Designing a nanobody against a hemerythrin-like protein

The target is a hemerythrin-like domain-containing protein from Candidatus Lambdaproteobacteria bacterium RIFOXYD2_FULL_50_16.

Target sequence: MDIGWDESLATGIKSIDDEHQRLFGYIADLETALSKGKSKEVLTPIFDGLLEYTLFHFGHEEQLFSQYQYANSSQHLALHDLFITNMKALRSKFDSKGNFGVASDLLNFLTQWLIDHILGEDEKYLPLFEEKGVK

Starting nanobody, numbered sequentially along the chain: DVQLVESGGGLVQPGGSLRLSCAASESIAGIQGIAWYRQGPGEQRELVAVIFSKGFIYYADSVKGRFTISRDNAKNMVYLLMSNLRPEDTAVYYCNRSRRGPWGQGTQVTVSS

Co-folded model of the target and the binder:
């Protein structure tokens, strides 16, 4: 999918928007490496960096959910857990079958998931965070 | 900066249809995402749909299957075709490229029997 960061994805919360923008940066790095035909040994650190940053970002959102007692936190956390489980499964498949088509499918899944999550699920916490003045 | 002007709102019966228009002051060909939002009486503004220049479309769950967003780059227009309208769809509808604003006047949609 050929979609990057732009203002249509902004939540209006600077700290969250900066983190989302960095996630799209990791995705762009992965896409660039794939388009240049880089090896599995080059792609693996990029994918691992993306996963680690995702965990950091999810941790930040989850801390805010706890701090401000977000009513749908359990549902949102479940989506985070499901994504991490799926990411780890795809990482394992990439290890065993690491061809270009598998890597391209992974990239499209990551991009689609991130956009759907931002526009669908992250939108749901905005009323609370705007009320509480989260920056 | 591009200005986006909403039009096409009105009074409609439940189950009816309405098409909203978003007219841009400049070319939209280079704008990745353009979205429709709505704000019901006493409610906060919520995202309805987004259309991206590469064809990807997002719909909020509350409107999925009933609303269709489309984009005409040659005419610098974005449309929201609303079908099977419900009283809960009553709101002022806005188009924008950013949730941060600035916001236009919007266009009122009222669904009542």
């Amino acid at each position: 999918m050929d979609i990057g960061w732009d203002e249509s994805l902004a939540t209006g919360i600077k700290s969250i928007d900066d983190e989302h923008q960095r996630l799209f940066g990791y995705i762009a790095d992965l896409e660039t490496a794939l388009s240049k035909g880089k090896s599995k040994e080059v792609l693996t650190p990029i994918f691992d960096g993306l996963l680690e940053y995702t965990l950091f970002h999810f941790g930040h959102e989850e801390q805010l959910f706890s701090q401000y007692q977000y009513a749908n936190s359990s549902q949102h956390l479940a989506l985070h857990d499901l994504f991490i489980t799926n990411m780890k499964a795809l990482r394992s498949k990439f290890d065993s079958k690491g061809n270009f088509g598998v890597a391209s499918d992974l990239l499209n899944f990551l991009t689609q998931w991130l956009i759907d999550h931002i526009l669908g699920e992250d939108e749901k916490y905005l009323p609370l965070f705007e009320e509480k003045g989260v920056k | 900066d591009v200005q986006l002007v909403e039009s096409g709102g009105g009074l409609v019966q439940p189950g009816g249809s309405l098409r909203l228009s978003c007219a841009a002051s400049e070319s939209i060909a280079g704008i990745q995402g353009i979205a429709w939002y709505r704000q019901g009486p006493g409610e906060q503004r919520e995202l309805v749909a987004v259309i991206f220049s590469k064809g990807f479309i997002y719909y909020a769950d509350s409107v999925k299957g009933r609303f269709t967003i489309s984009r005409d780059n040659a005419k610098n227009m974005v449309y929201l075709l609303m079908s099977n309208l419900r009283p809960e769809d009553t709101a002022v509808y806005y188009c924008n490229r950013s949730r941060r604003g600035p916001w236009g006047q919007g266009t009122q949609v009222t669904v009542s029997s």

All structures and binding outcomes here are computed predictions, with no measurements behind them.

Design 1. Rank Gln32 to Lys, in the binder's CDR1, against the starting nanobody: which binds more strongly? Prediction: the variant appears stronger and becomes the running best. Gln32 touches target Ile3 and Asp6 and hydrogen-bonds to the Gly4 backbone, while lysine keeps only the Asp6 contact. Binder Phe52 and Phe56 also lose contacts, so the interface does not readily explain the gain. A positive charge may suit this acidic loop, though no salt bridge appears.

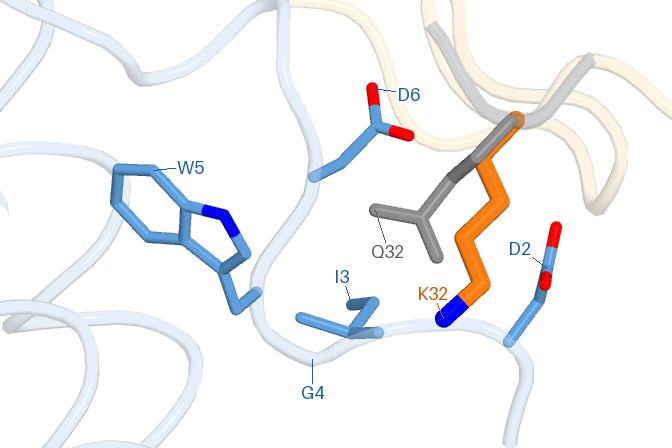
Gln32 to Lys beside target Asp2 through Asp6, with the old side chain gray, the new one orange and target residues blue. The close-ups each come from a single predicted structure, whose polar contacts are dashed; the text follows the consensus of the predictions, so the two can differ.

Design 2. Should I expect Lys32 to Gln, Ser53 to Pro and Ser98 to Gly to boost binding? Prediction: no, expect a steep decline. The variant has no reliable placement on the target. Lys32 had touched target Asp6, CDR3's Ser98 had touched target Glu7, and CDR2's Ser53 had no lasting partner. Since the starting nanobody docks with Gln32, proline's rigidity or glycine's flexibility may be disturbing the loops.

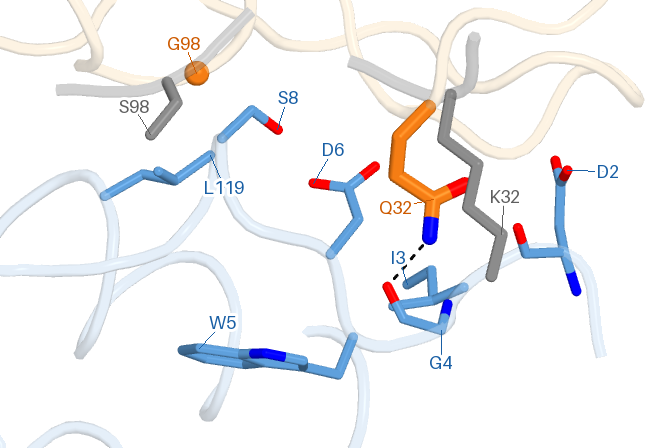
Lys32 to Gln and Ser98 to Gly, with target Asp2 through Asp6, Ser8 and Leu119.

Design 3. Is the Phe52 to Tyr variant an improvement over the running best? Prediction: no, it's a big step backward. Phe52, in CDR2, only grazes target Asp6, Ser8 and Leu9, and with tyrosine the binder finds no convincing fit. The added hydroxyl may be hard to accommodate in this arrangement, but such light contacts do not explain so large a loss.

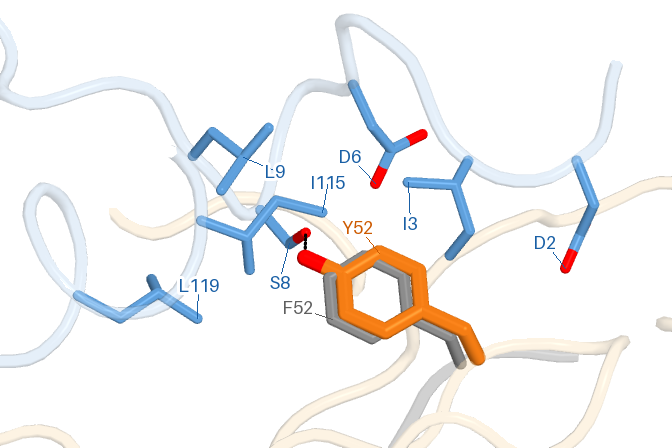
Phe52 to Tyr, with target residues including Asp6, Ser8 and Leu9.

Design 4. Which binds more strongly, the running best or a variant with Gly30 to Ser, Lys32 to Asn and Arg100 to Gly? Prediction: the running best, by far. The variant's docking is uncertain. Gly30 has no regular partner, but Lys32 meets target Asp6, and CDR3's Arg100 forms salt bridges with target Glu7 and Asp17 while touching Gly12. Removing two positive charges that face acidic residues could be costly, though no swap is tested alone.

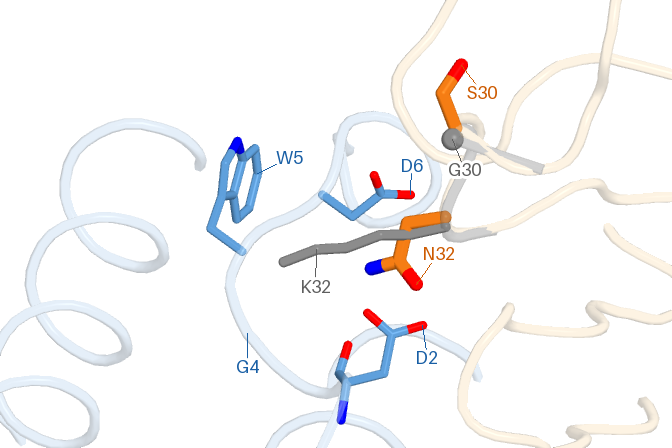
Lys32 to Asn and Gly30 to Ser, overlaid on the earlier pose near target Asp2, Gly4, Trp5 and Asp6.

Design 5. Should I expect a boost from Tyr58 to Asn, Arg97 to Thr and Ser98 to Leu? Prediction: no, expect binding to fall sharply. No dependable complex emerges. In the running best, CDR2's Tyr58 lies against target Leu119 and Gly120, Arg97 makes a backbone hydrogen bond with target Ser8, and Ser98 touches target Glu7. Small, polar asparagine probably cannot replace the ring, but the CDR3 swaps may matter too.

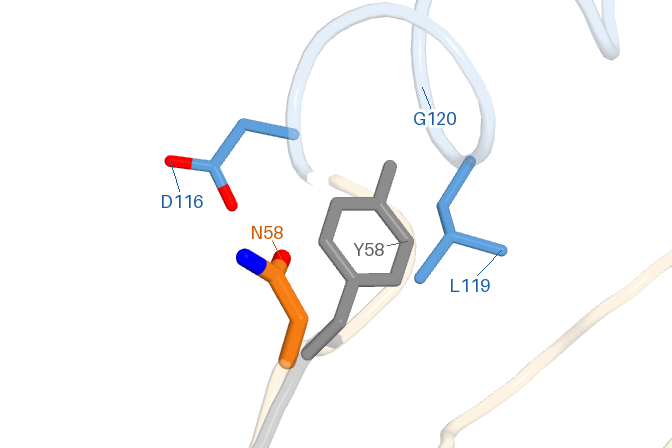
Tyr58 to Asn, overlaid on the earlier pose beside target Asp116, Leu119 and Gly120.

Design 6. Is Gly33 to His, in CDR1, an improvement? Prediction: yes, and it becomes the running best. Glycine offers a backbone hydrogen bond to target Asp6. Histidine instead hydrogen-bonds to target Ser8 and rests against Ser8 and Leu9, plausibly because its ring supplies both bulk and polar nitrogens.

The whole binder shifts as well. Its framework residues Tyr37 and Gln44 gain hydrogen bonds to the backbone of target Leu119 and Lys124, respectively, while Tyr58 leaves Leu119 and Arg97 loses its bond to Ser8. The benefit may owe something to this new seating.

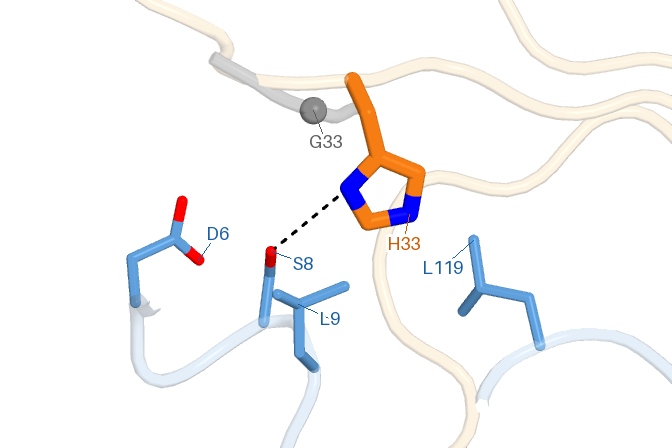
Gly33 to His, with target Asp6, Ser8, Leu9 and Leu119.

Design 7. Rank Lys32 to Tyr plus Gly55 to Lys against the running best: which binds more strongly? Prediction: the running best is much stronger. The variant settles into no clear position. Lys32 had touched target Asp6, and the backbone of CDR2's Gly55 had hydrogen-bonded to target Asp2. Tyrosine may crowd the target loop, or CDR2 may need a turn that glycine makes easily.

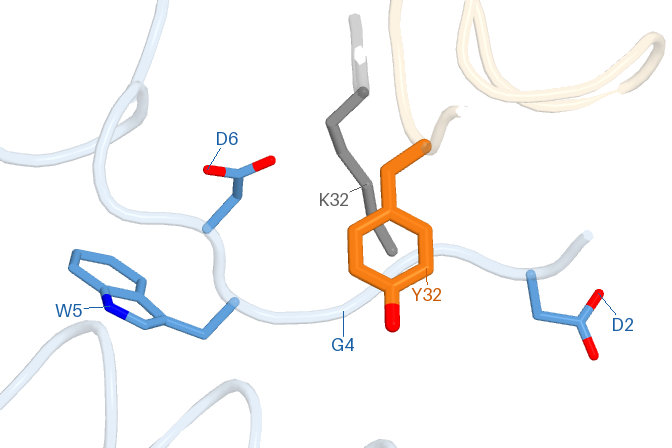
Lys32 to Tyr near target Asp2, Gly4, Trp5 and Asp6.

Design 8. Should I expect Tyr58 to Phe and Arg99 to Met to boost binding? Prediction: yes, a boost is likely, and both swaps carry forward. Phe58 stays against target Ile115 and Asp116, giving up tyrosine's hydrogen bond to Asp116 and its contact with Gln112.

In CDR3, Arg99 has a salt bridge to target Glu123 and hydrogen bonds to the Leu9 and Ile118 backbones. Methionine forgoes these and nestles among target Leu9, Thr11, Ile118, Leu119, Glu123 and Leu126. A flexible, nonpolar chain plausibly suits this leucine-rich pocket, although either swap could be behind the gain.

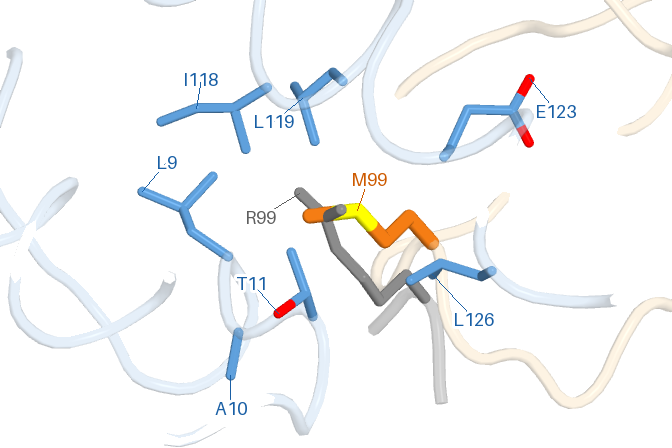
Arg99 to Met among target Leu9, Ala10, Thr11, Ile118, Leu119, Glu123 and Leu126.

Design 9. Does Phe58 to Gln with Arg100 to Asn improve on the running best? Prediction: no, it's a major step backward. The variant cannot be placed with any certainty. Phe58 had covered target Ile115 and Asp116, and Arg100 had stretched along target Ala10, Thr11 and Gly12. Both replacements offer less surface, and one also removes a charge, so either could be responsible.

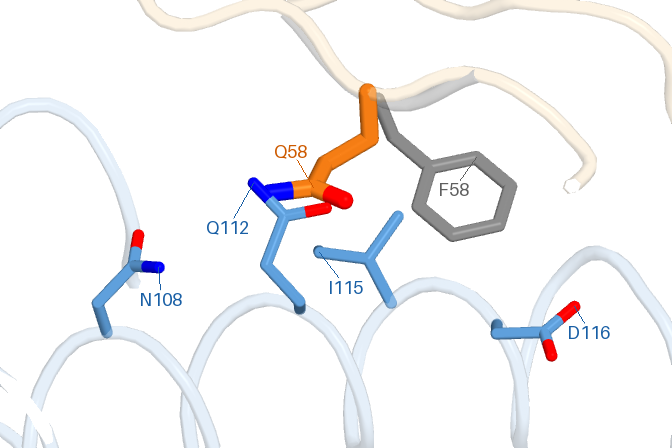
Phe58 to Gln, overlaid on the earlier pose near target Asn108, Gln112, Ile115 and Asp116.

Design 10. How does Lys32 to Asn with Arg100 to Asn rank against the running best? Prediction: the running best binds far more strongly. Again the binding position is unresolved. By now Lys32 hydrogen-bonds to the backbone of target Asp2 as well as touching Asp6, while Arg100 lines target Ala10 through Gly12. Asparagine may be too short for either role. The Arg100 swap, shared with design 9, falls under suspicion but is not isolated.

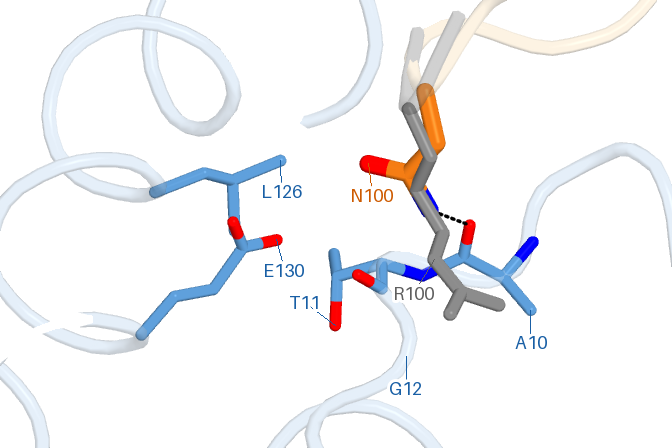
Arg100 to Asn near target Ala10, Thr11, Gly12, Leu126 and Glu130.

Design 11. Should I expect Lys32 to Leu to boost binding? Prediction: no, expect essentially no change, so the running best keeps Lys32. Leucine gives up the hydrogen bond to target Asp2 but spreads across target Gly4, Trp5, Asp6 and Leu9. Nonpolar contact seems to offset the lost bond, suggesting that position 32 does not need a charge here.

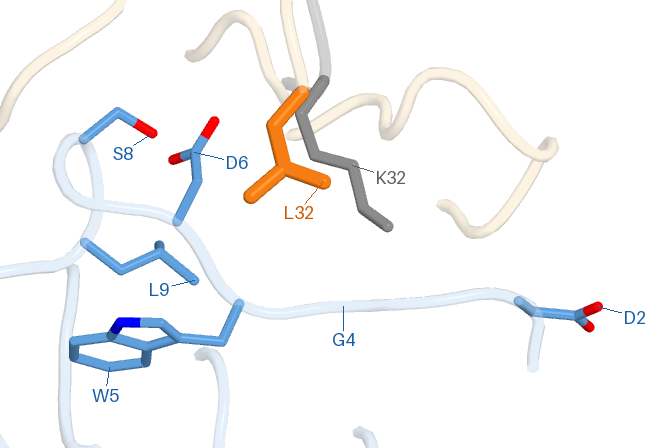
Lys32 to Leu, with target Asp2, Gly4, Trp5, Asp6, Ser8 and Leu9.

Design 12. Is the Phe56 to Arg variant, changed in CDR2, an improvement? Prediction: no, it's a long step backward. Phe56 lies against target Asp2, Ile3, Thr111 and Gln112. Arginine keeps only the Ile3 contact and a backbone hydrogen bond to Asp2. Next door, binder Ile57 loses its backbone bond to target Gln112, and Phe58 trades target Asp116 for Ile3. The ring seems to hold CDR2 against the helix in a way the charged chain does not.

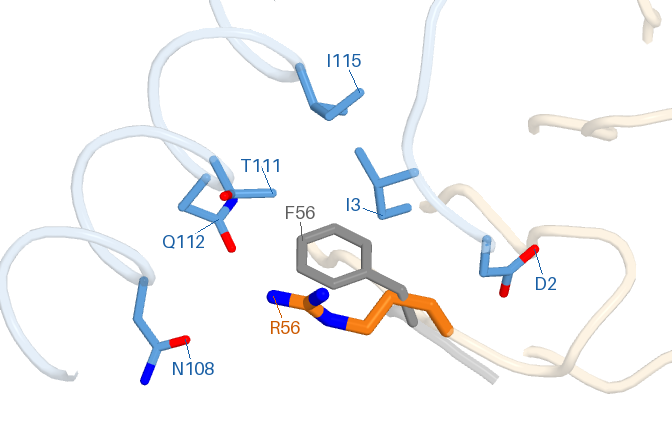
Phe56 to Arg among target Asp2, Ile3, Asn108, Thr111, Gln112 and Ile115.

Design 13. Rank Lys32 to Leu, Phe52 to Tyr and Ser98 to Lys together against the running best: which binds more strongly? Prediction: the variant appears stronger, and all three swaps are kept. Leu32 loses the bond to target Asp2 and touches Trp5 and Asp6. Tyr52 retains phenylalanine's contacts with target Ile3 and Ile115 and adds a hydrogen bond to the Gly4 backbone. Lys98 leans on target Ser8, which serine only brushed. Nearby, Met99 gains a backbone bond to Ser8, and Arg100 a salt bridge to target Glu130.

No single swap can claim the gain. Still, Tyr52 fared badly in design 3, so its value seems to depend on its surroundings, perhaps including the shift that came with His33.

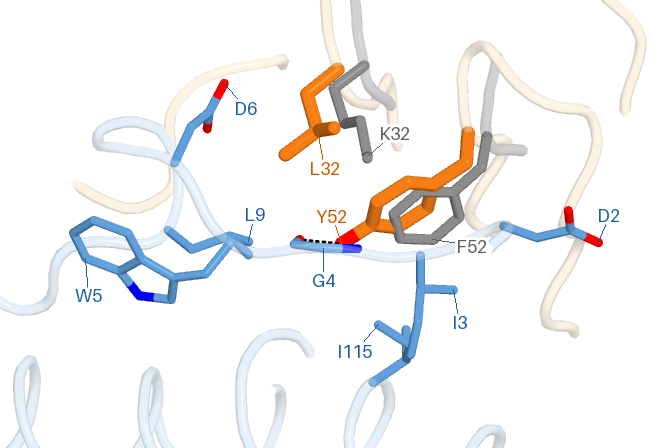
Phe52 to Tyr and Lys32 to Leu, with target Asp2 through Asp6, Leu9 and Ile115.

Design 14. Should I expect Tyr52 to Phe and Met99 to Arg to strengthen binding? Prediction: no, expect a decline. Phe52 lacks the hydrogen bond to target Gly4. Arg99 regains its salt bridge to target Glu123 and its bonds to the Leu9 and Ile118 backbones, but loses methionine's contacts with Leu119 and Leu126. Binder Arg100 also lets go of target Glu130. The restored polar bonds apparently do not cover these losses, though the two swaps' effects cannot be separated.

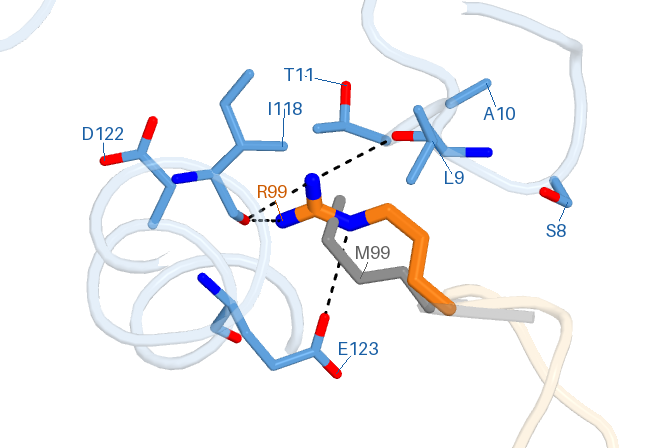
Met99 to Arg, with target Ser8 through Thr11, Ile118, Asp122 and Glu123.

Design 15. Is the variant with Arg97 to Gln and Arg100 to Trp an improvement? Prediction: no, it's a severe setback. No trustworthy docking emerges. Arg97 only skims target Ser8, whereas Arg100 runs along target Ala10, Thr11 and Gly12 and pairs with Glu130. Bulky, neutral tryptophan cannot form that salt bridge and seems the likelier cause, but Arg97 could also be supporting the loop.

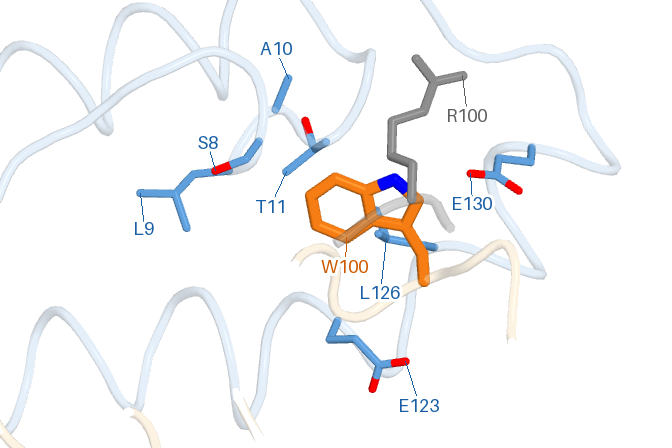
Arg100 to Trp, overlaid on the earlier pose near target Ser8 through Thr11, Glu123, Leu126 and Glu130.

The best overall is design 13, predicted to bind far better than the start and modelled with a confident interface. It carries Gln32 to Leu, Gly33 to His, Phe52 to Tyr, Tyr58 to Phe, Ser98 to Lys and Arg99 to Met.

Final sequence: DVQLVESGGGLVQPGGSLRLSCAASESIAGILHIAWYRQGPGEQRELVAVIYSKGFIFYADSVKGRFTISRDNAKNMVYLLMSNLRPEDTAVYYCNRKMRGPWGQGTQVTVSS

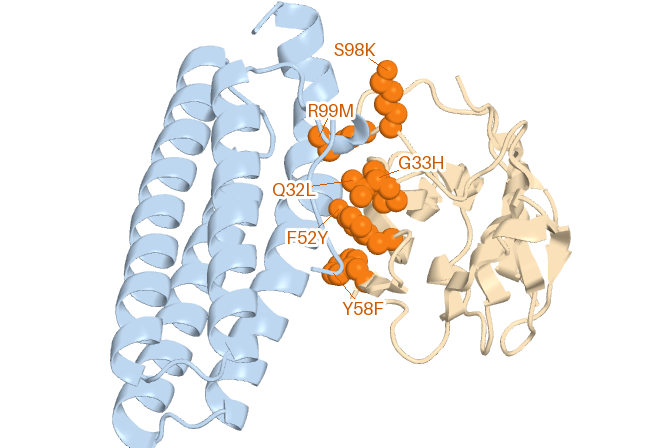
The final complex, with the target pale blue, the binder pale orange and side chains that differ from the start as orange spheres.

What does this target want? The predictions favor a binder that bridges its N-terminal stretch and the helical surface from Thr111 to Glu130. In CDR1, they favor histidine at 33, against target Ser8 and Leu9, and either leucine or lysine at 32. In CDR2, they favor aromatic rings at 52, 56 and 58 around target Ile3 and Ile115, with Tyr52 bonding to Gly4 in the final arrangement. In CDR3, the favored combination has lysine at 98, methionine at 99 in the leucine-rich pocket, and arginine at 100 reaching target Glu130. Framework Tyr37, Arg45 and Leu47 complete the interface around target Leu119 and Glu123.

The clearest swap to avoid is Phe56 to Arg. The predictions also disfavor every design that replaces Arg100, puts asparagine at 32 or removes the ring at 58, although each of those changes comes with other swaps.